# Side-chain requirements of a nanobody against a plant lipid-transfer protein

The starting design was a nanobody (VHH) modelled against a largely helical face of non-specific lipid-transfer protein 1 from Arabidopsis thaliana.

Target sequence: ALSCGSVNSNLAACIGYVLQGGVIPPACCSGVKNLNSIAKTTPDRQQACNCIQGAARALGSGLNAGRAAGIPKACGVNIPYKISTSTNCKTVR

Starting design: QLQLVESGGGLVQAGGSMRLSCAASRNTYGFLVGWHRQAPGKQRELVAKIYREIPLYADSVKGRFTISRDNTKNTVYLQMNSLKVEDTAVYYCAAFDFDEDRWYWGQGTQVTVSS

Residues are numbered sequentially along each chain, without an antibody scheme. In the binder's CDR2, Y51, I54 and L56 lay along target I15, G16, L19 and Q20, while K49 hydrogen-bonded to the backbone of target L59. L32 of CDR1 joined F96 and W103 of CDR3 around target A58. Also in CDR3, F98 met target N8, I15 and A55, and D99 met target G5. All structures and binding changes described here were computed, not measured.

1. When L to H at position 56 was introduced, predicted binding held steady. The leucine had rested against target L19, whereas the histidine lay against G62 in a target loop, apparently an even exchange. The starting sequence remained the working design.

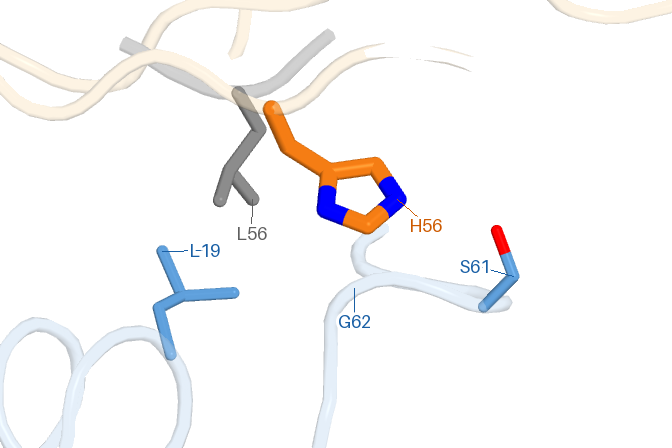
L to H at position 56, with the old side chain in gray, the new one in orange and target L19, S61 and G62 in blue. In every panel, a dashed line is a polar contact in that particular model; a bond that most other predictions lack is treated as absent in the text.

2. Carrying Y to R at position 51, the binder formed a far weaker predicted interaction than the working design. The tyrosine had covered target I15, and the arginine variant could not be placed reliably. A flexible, charged side chain probably suited this nonpolar spot poorly, and the mutation was dropped.

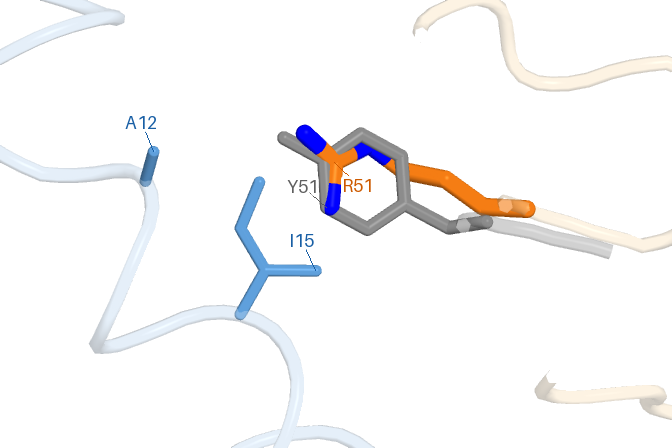
Y to R at position 51, with target A12 and I15.

3. The binder bearing R to K at position 52 outperformed the working design in the predictions. The arginine had only grazed target A12, and the lysine, also positively charged, made no lasting contact, so the contacts did not explain the gain. K52 was carried forward.

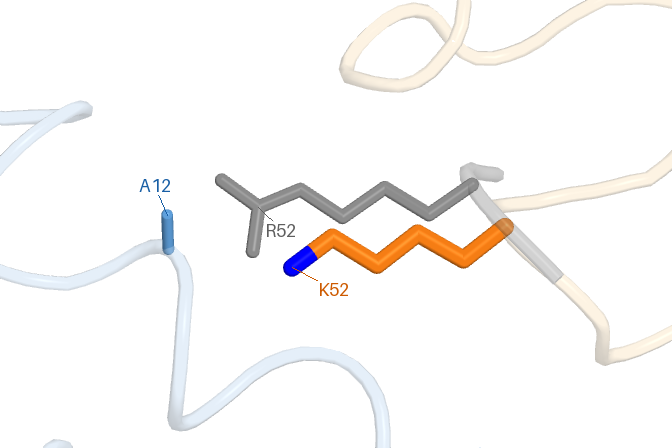
R to K at position 52, beside target A12.

4. With L to H at position 56 and D to I at position 99 together, predicted affinity rose. Binder L56 by now lay against target G62; the histidine kept that contact and also touched and hydrogen-bonded to target S61. At position 99, contact with target G5, including a hydrogen bond between backbones, gave way to contact with target S9. Binder L32 also lost touch with target A58. Neither mutation was tested alone in this background, so neither could take the credit, and both entered the working design.

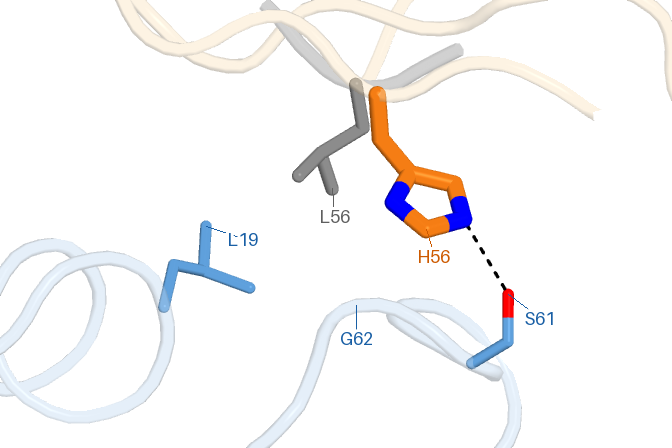
L to H at position 56, with target L19, S61 and G62.

5. With Y to I at position 51, modelled engagement of the target waned sharply. In the working design the tyrosine spanned target I15 and L19, but isoleucine reached only I15. Hydrophobic character without the ring's reach appeared insufficient, and tyrosine was retained.

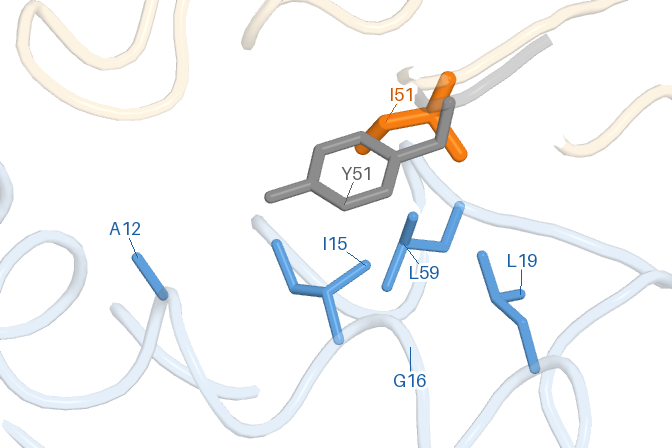
Y to I at position 51, among target A12, I15, G16, L19 and L59.

6. Combining Y to E at position 51 with D to L at position 101 gave a large loss of predicted affinity. Binder Y51 had contacted target I15 and L19, and D101 had contacted target C4; the variant had no dependable binding arrangement. A charge beside nonpolar residues was a plausible cause, although the two effects could not be separated. Neither mutation was kept.

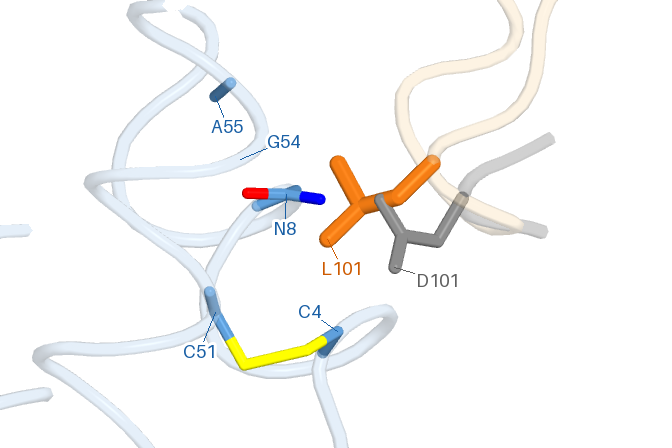
D to L at position 101, with target C4, N8, C51, G54 and A55.

7. When E to D at position 100 was introduced, computed binding stayed about the same. Neither acidic residue held a stable contact with the target, which may explain why shortening this CDR3 side chain mattered little. The working design kept E100.

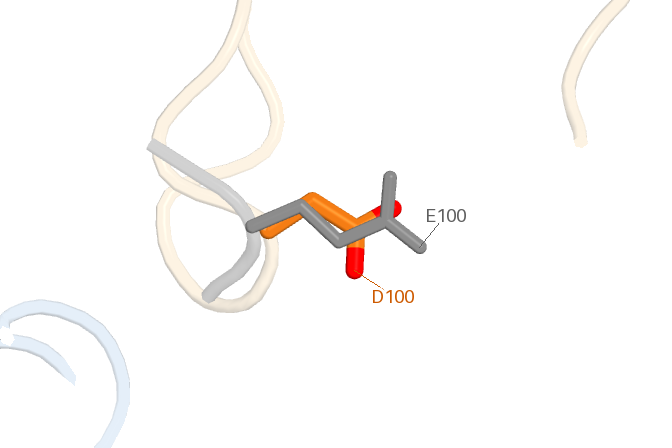
E to D at position 100, with no target residue near enough to be drawn.

8. Carrying I to R at position 54, the binder was predicted to interact far more weakly than the working design. The isoleucine had fitted against target G16, L19 and Q20. Arginine preserved the G16 and Q20 contacts but lost L19, and binder H56 no longer nestled against target S61. This suggested that a compact nonpolar side chain better suited the surface around L19, and I54 stayed.

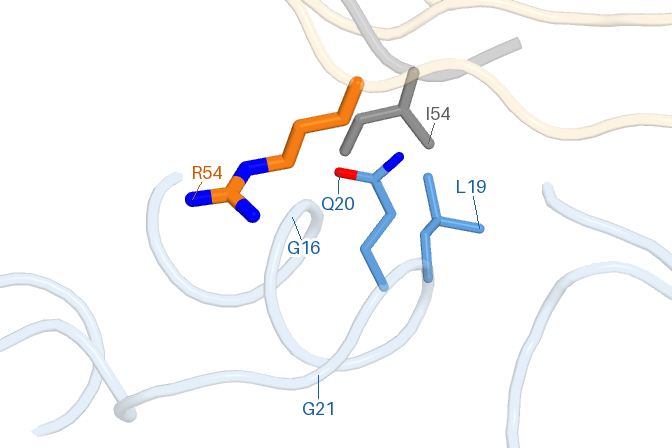
I to R at position 54, with target G16, L19, Q20 and G21.

9. The binder bearing F to Y at position 98 fell far short of the working design in predicted binding. The phenylalanine had sat among target N8, I15, A55 and L59, its backbone hydrogen-bonded to N8. The tyrosine variant's placement was uncertain, perhaps because this mostly nonpolar site had neither room nor a partner for the added hydroxyl. The mutation was discarded.

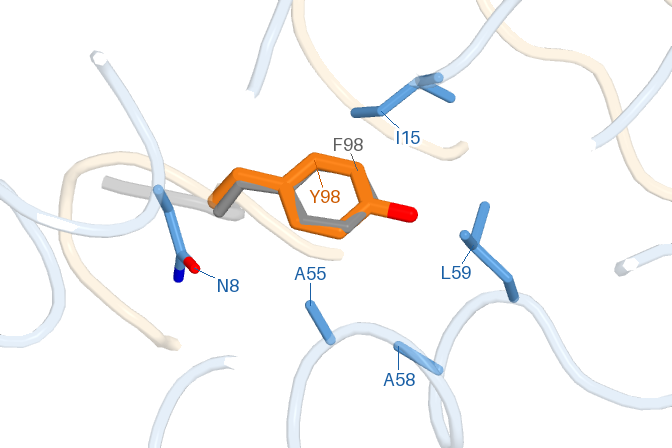
F to Y at position 98, among target N8, I15, A55, A58 and L59.

10. For the variant with I to L at position 99, predicted affinity stayed level. Both isomers leaned on target S9, so the branching of the side chain seemed unimportant. I99 remained in the working design.

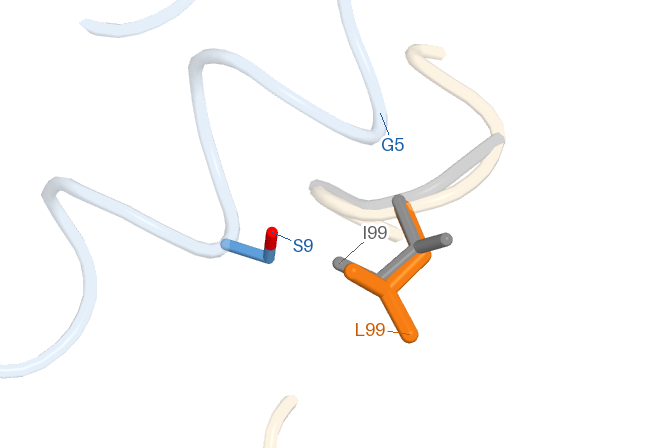
I to L at position 99, with target G5 and S9.

11. With Y to S at position 51, predicted engagement weakened greatly. No reliable complex emerged, and serine was presumably too small and polar to replace the ring over target I15 and L19. The working design was unchanged.

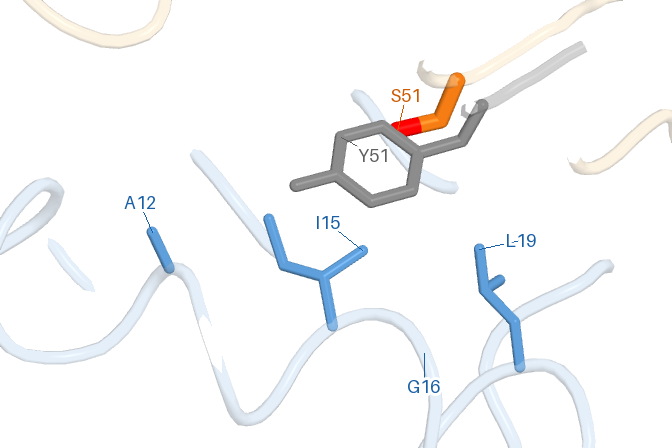
Y to S at position 51, with target A12, I15, G16 and L19.

12. Mutating I to S at position 99 left predicted affinity roughly at parity. The isoleucine had rested on target S9, whereas serine merely brushed G5 and S9. Hydrophobic bulk here therefore seemed to contribute little, making it an unlikely explanation for the gain in step 4. I99 was retained.

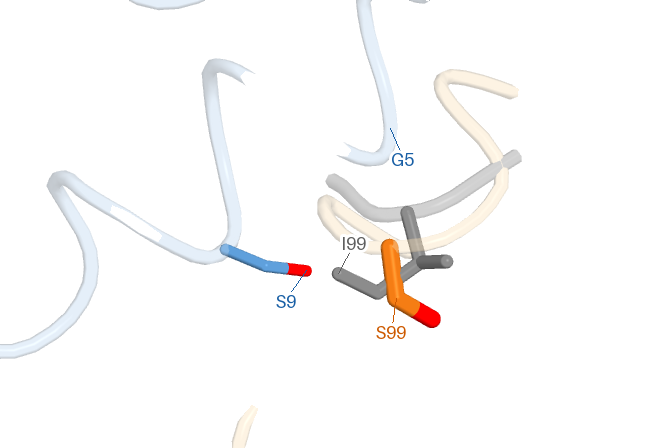
I to S at position 99, beside target G5 and S9.

13. When Y to F at position 51 and W to F at position 103 were introduced together, predicted binding declined steeply. F51 still met target I15 and L19, and F103 still met target A58, although binder H56 ceased to lie against target S61. The missing tyrosine hydroxyl, the smaller ring at 103 or both may have mattered, but the largely preserved contacts gave no clear answer. Both mutations were set aside.

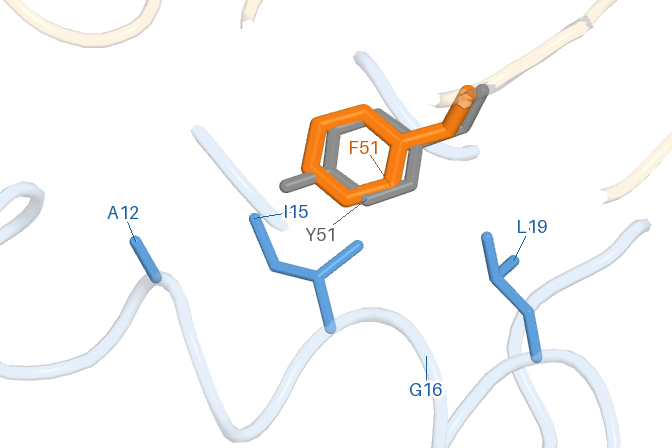
Y to F at position 51, with target A12, I15, G16 and L19.

14. Carrying F to S at position 31, the binder formed a stronger predicted interaction than the working design. Neither residue touched the target consistently, so the contacts offered no explanation, though an indirect effect on the shape of CDR1 was conceivable. S31 was carried forward.

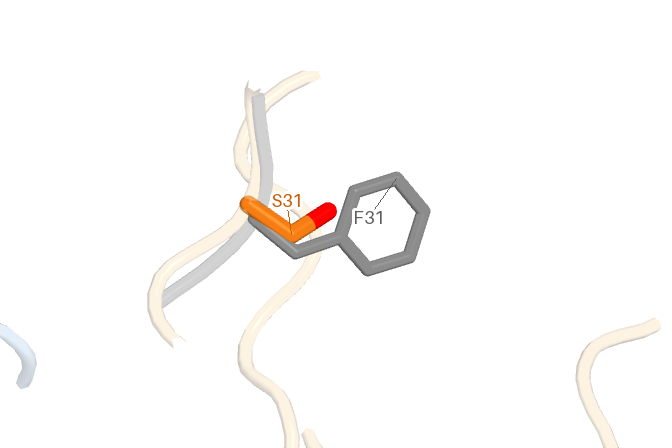
F to S at position 31, with no target residue close enough to be shown.

15. The binder bearing F to T at position 98 underperformed the working design by a wide margin in the predictions. It could not be positioned with confidence, and threonine probably left unfilled much of the space among target N8, I15, A55 and L59. Together with step 9, this suggested a site sensitive to both size and polarity. F98 was kept.

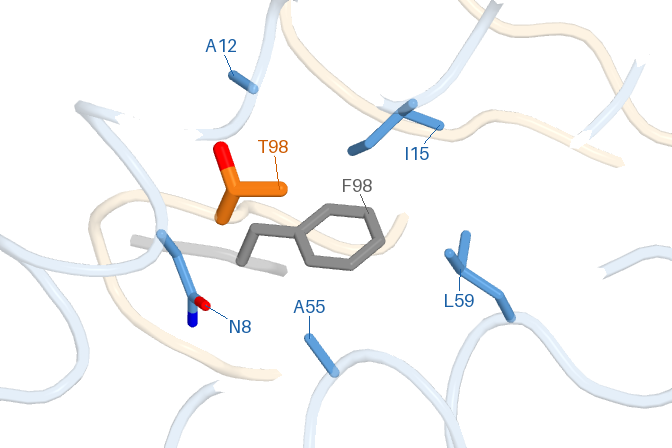
F to T at position 98, among target N8, A12, I15, A55 and L59.

16. For the variant with Y to N at position 51, predicted affinity fell sharply. Asparagine still touched target I15 but not L19. Binder K49 also lost its hydrogen bond to the backbone of target S61, and binder H56 its close fit against that residue. A shorter side chain at 51 thus appeared to unsettle the hold on the target loop too, and the mutation was not adopted.

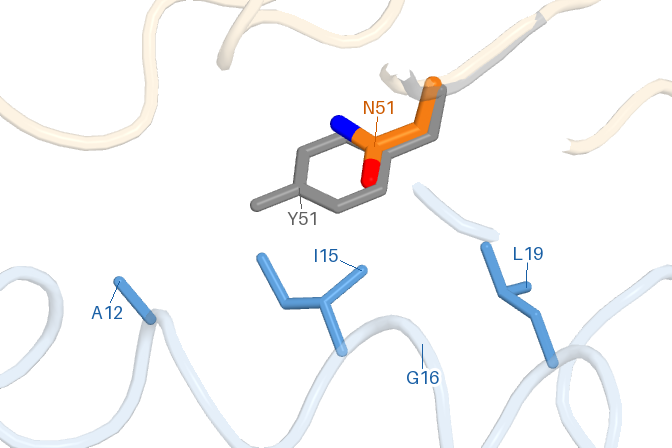
Y to N at position 51, with target A12, I15, G16 and L19.

The best design overall was the one reached in step 14, combining F to S at position 31, R to K at 52, L to H at 56 and D to I at 99. Its predicted binding was far better than that of the starting design, and its interface was modelled with confidence.

Final design: QLQLVESGGGLVQAGGSMRLSCAASRNTYGSLVGWHRQAPGKQRELVAKIYKEIPHYADSVKGRFTISRDNTKNTVYLQMNSLKVEDTAVYYCAAFDFIEDRWYWGQGTQVTVSS

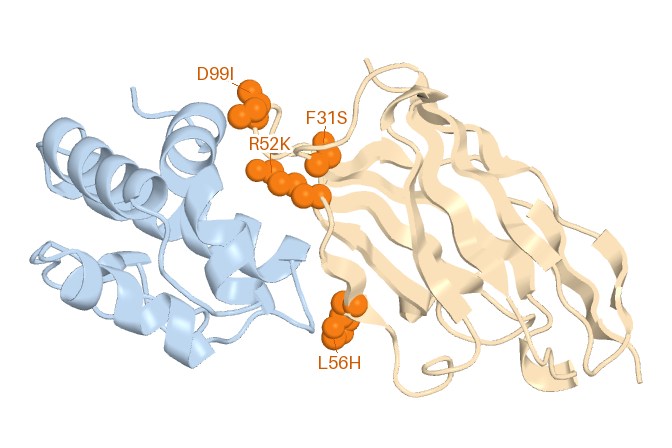
The whole final complex, with the target in pale blue, the binder in pale orange and the side chains that differ from the start as orange spheres.

Overall, the predictions favored a binder that covered the target's nonpolar helical surface with closely fitting side chains: tyrosine at 51 across target I15 and L19, phenylalanine at 98 among target N8, I15, A55 and L59, and isoleucine at 54 beside target L19. Binder K49 and H56 added hydrogen bonds around the target loop, while F96 and W103 flanked target A58, although the individual value of these contacts was not established. Serine at 31 and lysine at 52 were favored without steady target contact. Position 99 accepted isoleucine, leucine or serine, and position 100 either acidic residue. The changes to avoid, on these predictions, were charged or smaller non-aromatic residues at 51, arginine at 54, a hydroxyl-bearing replacement for F98, and phenylalanine at 51 and 103 together.